Let's begin with the starting design, an 82-residue minibinder that laid its β-strands against a bacterial ImmA/IrrE family metallo-endopeptidase. Every structure and every change in binding I'll describe was computed, not measured.

The target sequence: MEFIKIMEKVADLNSLSIKDMIESEGIDVIYDEVLCYGRDSRIDKGYGQVVIFVKPDLPEQYEKFLLLHELGHFHLHMTTGISDAALQIRNIRREENEANIFACLYLLDNQIYDSEYYDTYLCSVGVPSKIADYVQECIYQYKQVRKWGNKWMRLEC

The starting binder: SEVDEDVKVEYVYRDKDFVVIMFIYEGNGSTYIMPKSAPPTTKTNVTYTDVKSGSTQVLELEVRRDKDGNYSLRLLKHEIIN

This is the structural model for those sequences.
């Protein structure tokens, strides 16, 4: 999925708090370490019920990031049925990266044009430093592609 | 391919309206979410992505609930989808 498409999804949701996003979609949140199965959070669905599992007793801001990460999976990746899965090889790393970008863009309110440095802010609001660094690089690359495209359009060969 | 074997239920989480049944099959943990209103015997498919291969696994399970509310699982079929 292209970076701009993730920004568009975030823009559609920016007026909602995390709680409101969860409630509006009928998603249940379960705080249970066993169901997390070695992760800090994960998302699943069955019988039309979507559930986010989260470890209890996490730092508040880190929990907020994890909920946004799983909401990223919900909005970006949870349209595939069994027949769709049979026709497409899923890229688990790509999907994780996209969910991290979604979470970080929500936390930035899509404000990616006013600064060169987002990683310190992202860490301050609960994003793990390695993820913040990766997303900082993704923002930089996206802005370079946009700058190059605008240059081409001005040349109008 | 068809299989016919019991699968151990590792954990059951009970909510007001639904249950989450956790099991492990061939080293992969999976959950199955079902409403409490479901019939005592239900056949269903569970899909997960295998961590090592990245392949999609489809398990056809028979889920049984006894009179005491205990769950048991029987694996009926296992398919691998690339």

The binder's first two strands covered a largely hydrophobic patch formed by the target's Ile30, Val34, Leu35, Tyr37, Val51 and Phe53. Its third strand ran along the target from Arg42 to Tyr47, and its fourth reached the target's helical Ile92. Each round applied one or two swaps to the current lead, beginning with this design.

## Round 1: T49I

The prediction for T49I was that it left binding about unchanged. On the binder's fourth strand, threonine had rested against the target's Ile92, whereas isoleucine only grazed the target's Arg90. The extra hydrocarbon apparently found little to bury itself against, and the starting design remained the current lead.

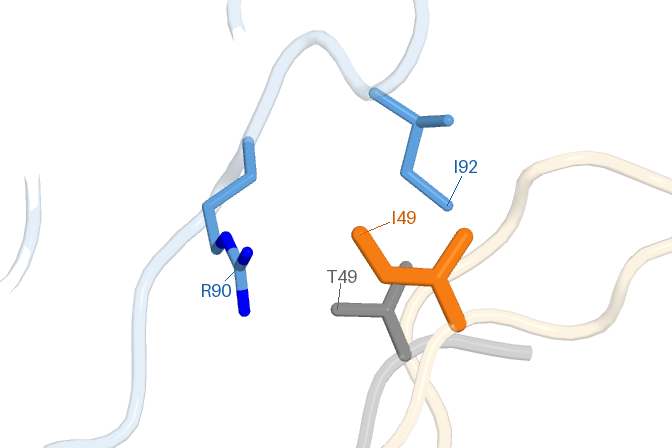
T49I beside target Arg90 and Ile92, with the old side chain in gray, the new one in orange and target residues in blue. Only one of the repeated predictions is pictured each time, with dashes for its possible hydrogen bonds; the description keeps to bonds found in a majority of the models.

## Round 2: Y13I+I33Q

Compared with the current lead, the binder carrying Y13I+I33Q showed a large loss of predicted affinity. The binder's Tyr13, on strand 1, had covered target Ile30 and Leu35, while its Ile33, on strand 3, nestled among target Asp44, Lys45, Gly46, Gln49 and Val51. The variant could not be placed reliably. Losing the broad ring or burying a polar amide could each be costly, but the pair can't tell us which mattered.

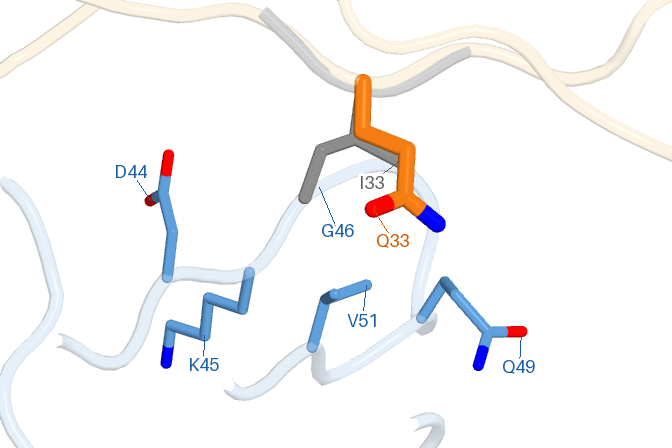
I33Q laid onto the earlier pose, among target Asp44, Lys45, Gly46, Gln49 and Val51.

## Round 3: T49D

Following T49D, the binder was expected to bind far less tightly, and no dependable pose emerged. This position had accepted both threonine and isoleucine, which are uncharged, β-branched and comfortable in strands. Aspartate is a poor strand former and would bring a charge beside the target's hydrophobic Ile92, so I suspect one or both of those properties.

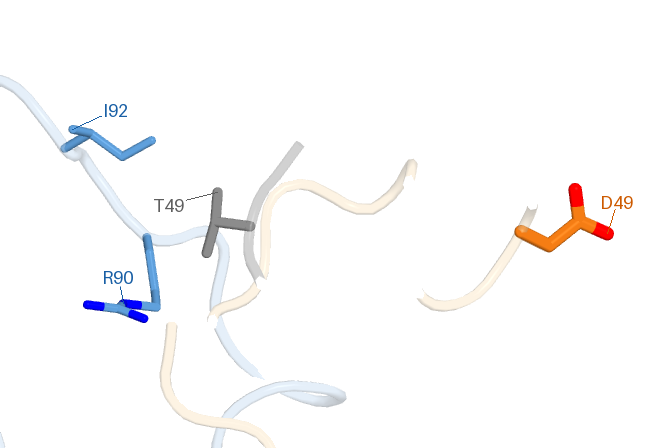
T49D laid onto the earlier pose, near target Arg90 and Ile92.

## Round 4: S30L

For variant S30L, predicted affinity was higher than for the current lead. Neither serine nor leucine at this position on strand 3 kept a lasting contact with the target, so the contacts don't explain the gain. Leucine may have steadied the binder's own sheet. S30L was carried forward.

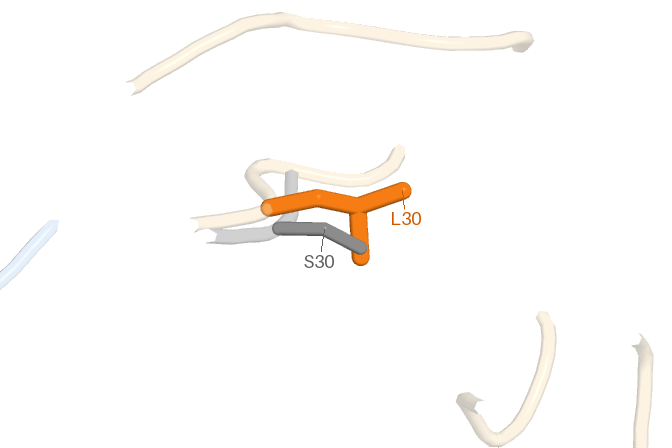
S30L, with no target residue close enough to draw.

## Round 5: G27V

The change was G27V, and the modelled hold on the target became far looser. The binder's Gly27 sat in a loop, just brushing target Tyr37, and with valine there the complex had no convincing arrangement. Glycine can adopt backbone angles that valine strains to reach, so the swap may have distorted the turn between strands 2 and 3.

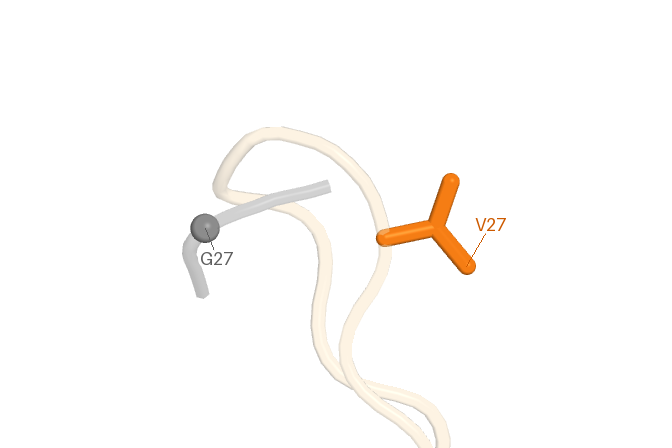
G27V laid onto the earlier pose, with no target residue near enough to show.

## Round 6: Y11S

Y11S was predicted to make the binder bind far worse. On strand 1, Tyr11 had done two jobs, hydrogen bonding to target Asp32 and lying against that residue and its helical neighbours Val34 and Leu35. The serine variant gave no trustworthy pose. Serine keeps a hydroxyl, but it is probably too short to reach the aspartate, and it has no ring to cover the hydrophobic pair.

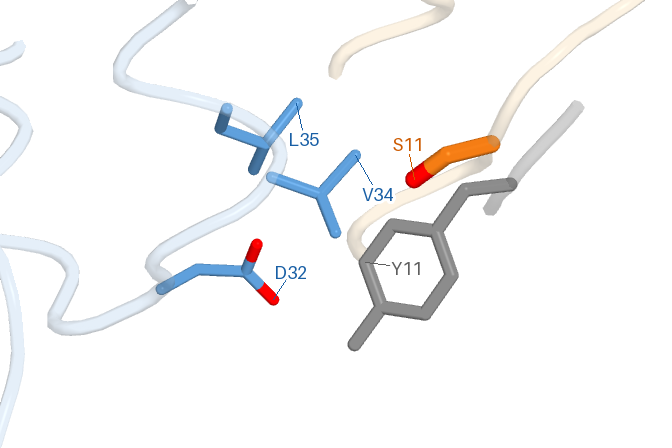
Y11S with target Asp32, Val34 and Leu35.

## Round 7: P35L

The computed estimate was that P35L left binding roughly where it was. The binder's Pro35, on strand 3, had leaned on target Tyr47. Leucine let that contact go, and the pose shifted.

Binder Leu30 now met target Tyr37, and binder Tyr32 touched and hydrogen bonded to target Asp44. Meanwhile, the binder's Phe18, Val20 and Ile24 parted from the target's Val51, Phe53 and Tyr37, respectively. Gains and losses seem to have cancelled, and the swap was not kept.

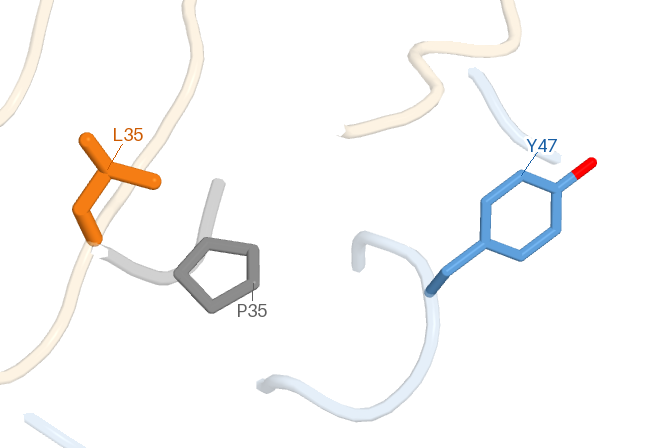
P35L beside target Tyr47.

## Round 8: I24R+I33V

Against the current lead, the binder carrying I24R+I33V showed a steep drop in computed affinity. Its Ile24, on strand 2, had pressed against target Tyr37, and its Ile33 against target Asp44, Lys45, Gln49 and Val51. Afterwards, its placement was uncertain. Arginine put a charge where a compact hydrophobe had been, and valine removed a carbon from a close fit. Either might have been responsible.

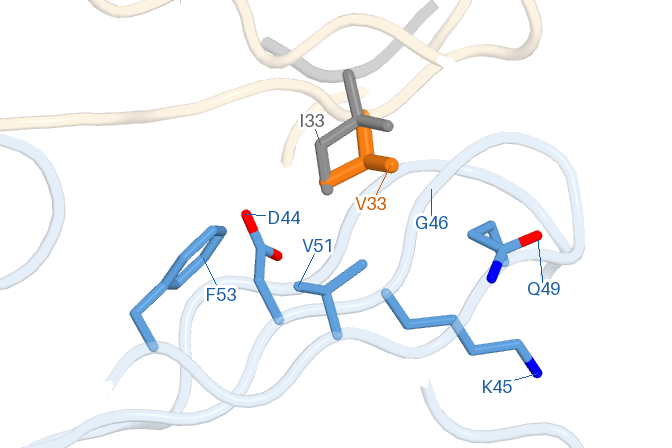
I33V among target Asp44, Lys45, Gly46, Gln49, Val51 and Phe53.

## Round 9: Y13V+I33N

After Y13V+I33N, the binder was predicted to bind much less tightly, with no reliable pose to inspect. Valine offers far less surface than tyrosine for covering target Ile30 and Leu35, and asparagine is a polar substitute for the isoleucine beside target Val51. As in round 2, lost hydrophobic packing is plausible at either position.

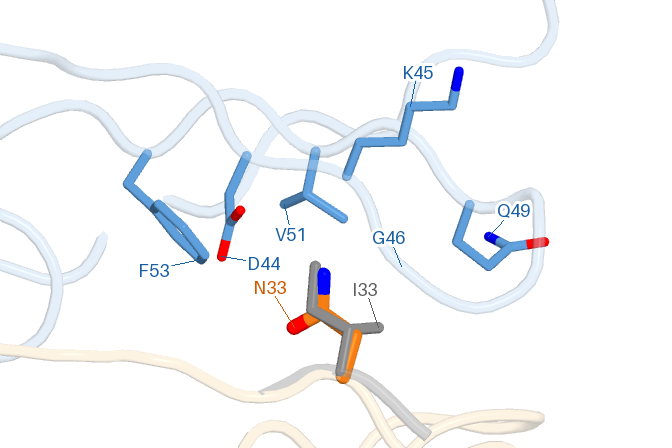
I33N laid onto the earlier pose, with target Asp44, Lys45, Gly46, Gln49, Val51 and Phe53.

## Round 10: Y13I+V20M

Variant Y13I+V20M had far lower modelled affinity than the current lead. The binder's Val20, on strand 2, had fitted against target Leu35 and Phe53, sharing that leucine with binder Tyr13. The new contacts could not be established. Methionine may have crowded the site, although removing the tyrosine ring could also account for the result.

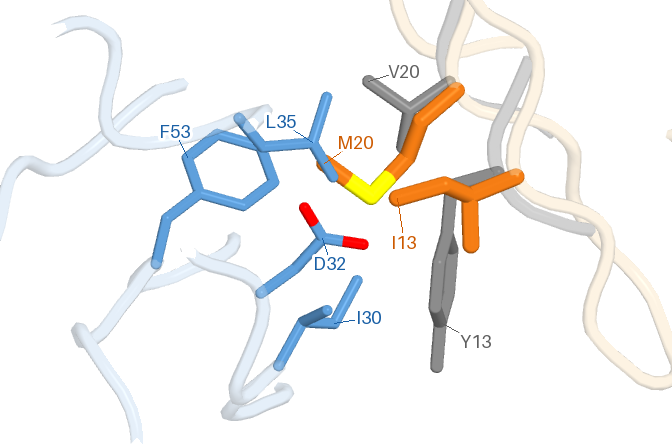
Y13I+V20M laid onto the earlier pose, facing target Ile30, Asp32, Leu35 and Phe53.

## Round 11: Y11W+Y13I

With Y11W+Y13I, the predicted grip on the target was much looser. Both tyrosines on strand 1 had touched target Leu35, and without them no credible pose appeared. Tryptophan is bulkier and lacks tyrosine's hydroxyl for bonding to target Asp32. Notice that every variant lacking Tyr13 had fared badly, but always alongside another swap.

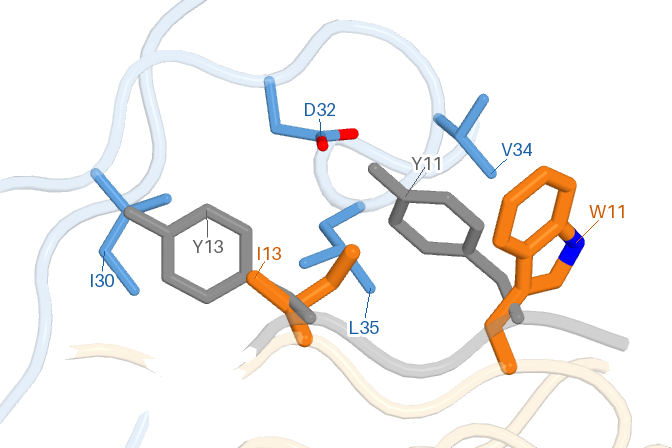
Y11W+Y13I with target Ile30, Asp32, Val34 and Leu35.

## Round 12: T42Y

In the calculation, T42Y made the binder bind much worse. Its Thr42, on strand 4, had only skimmed target Tyr47, and tyrosine found no stable partner. The pose moved, separating binder Phe18 from target Val51 and binder Ile24 from target Tyr37, and breaking the hydrogen bond from binder Thr31 to target Arg42. Added bulk at the rim apparently disturbed the centre.

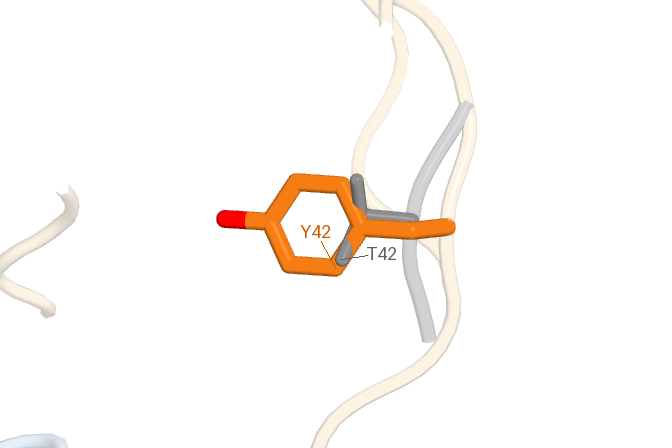
T42Y, with the old binder laid onto the new pose and no target residue close enough to draw.

## Round 13: D15K+F18Y

The prediction for D15K+F18Y was that it greatly strengthened binding. In a binder loop, Asp15 had made no regular contact, whereas Lys15 lay against target Ile30. On strand 2, Phe18 had touched target Asp28, Ile30 and Val51. Tyr18 touched target Asp28, Gln49 and Val51 and added a hydrogen bond to that aspartate. Elsewhere, binder Ile33 gained target Gly46, while binder Met34 lost target Tyr47.

The new hydroxyl probably helped, as might exchanging a negative charge for a positive one near an acidic target strand, but neither swap was tried alone. Both joined S30L in the current lead.

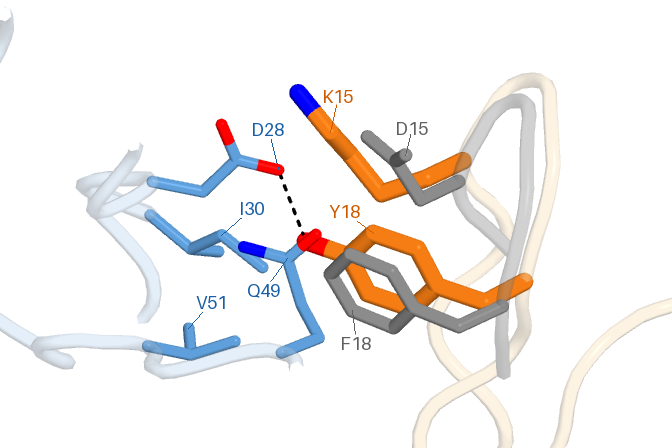
D15K+F18Y with target Asp28, Ile30, Gln49 and Val51.

## Round 14: I24Y

Relative to this new lead, the binder carrying I24Y showed a large loss of expected affinity. Tyrosine still sat against target Tyr37, as isoleucine had. That target residue even gained a backbone hydrogen bond with binder Leu30 and a contact with binder Thr31. The contacts therefore don't account for the loss, though the position may prefer a compact aliphatic side chain.

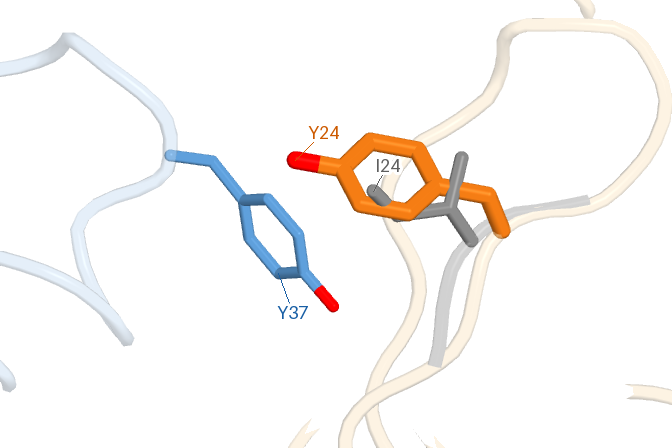
I24Y beside target Tyr37.

## Round 15: I24R+I33E

Following I24R+I33E, the binder was predicted to bind far less tightly. Its Ile24 had met target Tyr37, and its Ile33 target Asp44, Lys45, Gly46 and Val51. The variant adopted a different pose in which neither new residue consistently touched the target. Burying either charge was probably costly, and target Asp44 may also have repelled the glutamate.

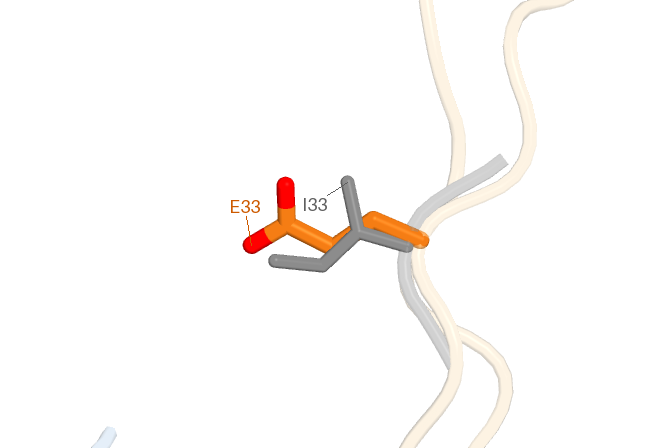
I33E, with the old binder laid onto the new pose and no target residue near enough to show.

## Round 16: Y48F

For variant Y48F, computed affinity was similar to that of the current lead. The binder's Tyr48, on strand 4, had no persistent target contact, and phenylalanine came only into glancing contact with target Ile89. The hydroxyl seemed to matter little here, and the swap was left behind.

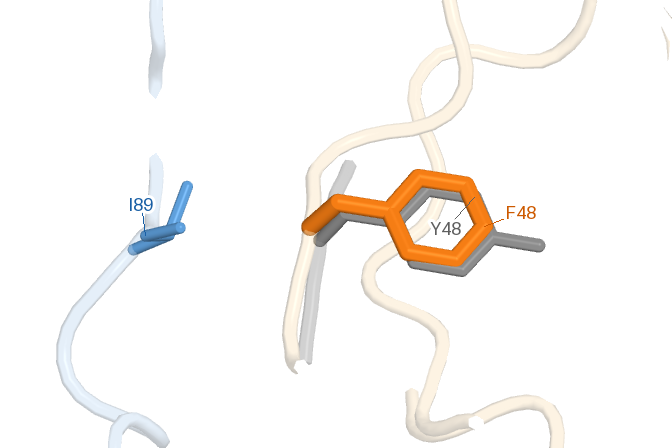
Y48F near target Ile89.

## Round 17: M22Y+T31Y

The change was M22Y+T31Y, and its modelled effect was a far looser hold. On strand 2, binder Met22 had fitted among target Val34, Leu35 and Tyr37. On strand 3, binder Thr31 had hydrogen bonded to target Arg42 and Asp44. The variant could not be positioned with confidence. A rigid ring may not fit where flexible methionine did, and tyrosine's hydroxyl would probably overshoot threonine's partners, but we can't separate these effects.

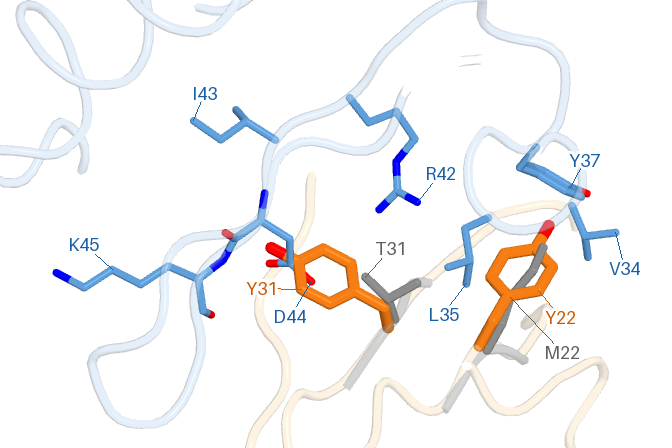
M22Y+T31Y laid onto the earlier pose, with target residues including Val34, Leu35, Tyr37, Arg42 and Asp44.

## Round 18: Y32I

Y32I was predicted to make the binder bind better. On strand 3, Tyr32 had rested on target Tyr47 and hydrogen bonded to it. Isoleucine gave up both interactions and merely brushed target Asp44. However, binder Ile33 regained target Gln49, and binder Met34 regained target Tyr47. My reading is that a β-branched residue helped the strand seat its neighbours. This swap was kept.

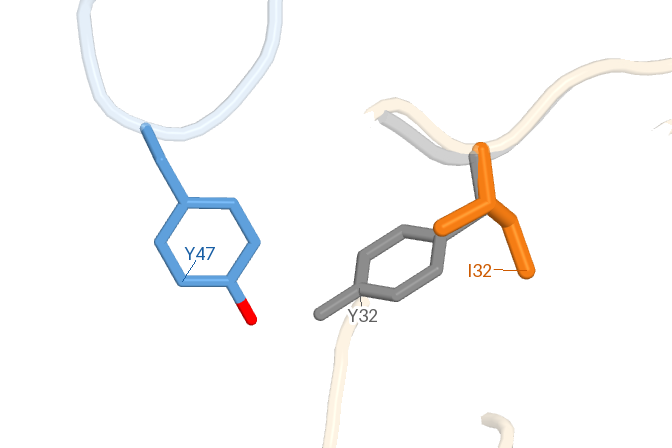
Y32I beside target Tyr47.

## The design and its target

The best design overall carried D15K+F18Y+S30L+Y32I. It was predicted to bind far better than the start, and its interface was modelled with confidence.

Its sequence: SEVDEDVKVEYVYRKKDYVVIMFIYEGNGLTIIMPKSAPPTTKTNVTYTDVKSGSTQVLELEVRRDKDGNYSLRLLKHEIIN

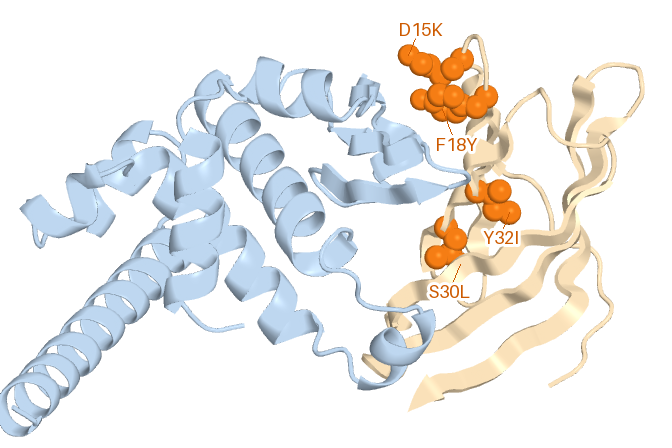
The whole final complex, with the target in pale blue, the binder in pale orange and the side chains of D15K+F18Y+S30L+Y32I as orange spheres.

So what did this target want from a binder? The predictions favored hydrophobic cover around the target's Leu35, with hydrogen bonds to the aspartates nearby. The binder's Tyr11 supplied both, and serine could not replace it. Its Tyr13, Val20 and Met22 completed the cover, while Tyr18, bonded to target Asp28, was favored together with Lys15.

On strand 3, the best model kept small, polar Thr31 against target Arg42 and Asp44, and aliphatic Ile33 beside target Val51. Remember, though, that binder positions 13, 20, 22, 31 and 33 were only changed in paired swaps. Single swaps supported leucine over serine at binder position 30, and isoleucine over tyrosine at 24 and 32. Toward the rim, P35L, Y48F and T49I made little predicted difference.

As for what to avoid in the binder, the predictions argued against valine in place of loop Gly27, a bulky ring at 42 and aspartate at 49. More tentatively, they argued against removing the ring at 13, putting a charge at 24, or making 33 polar.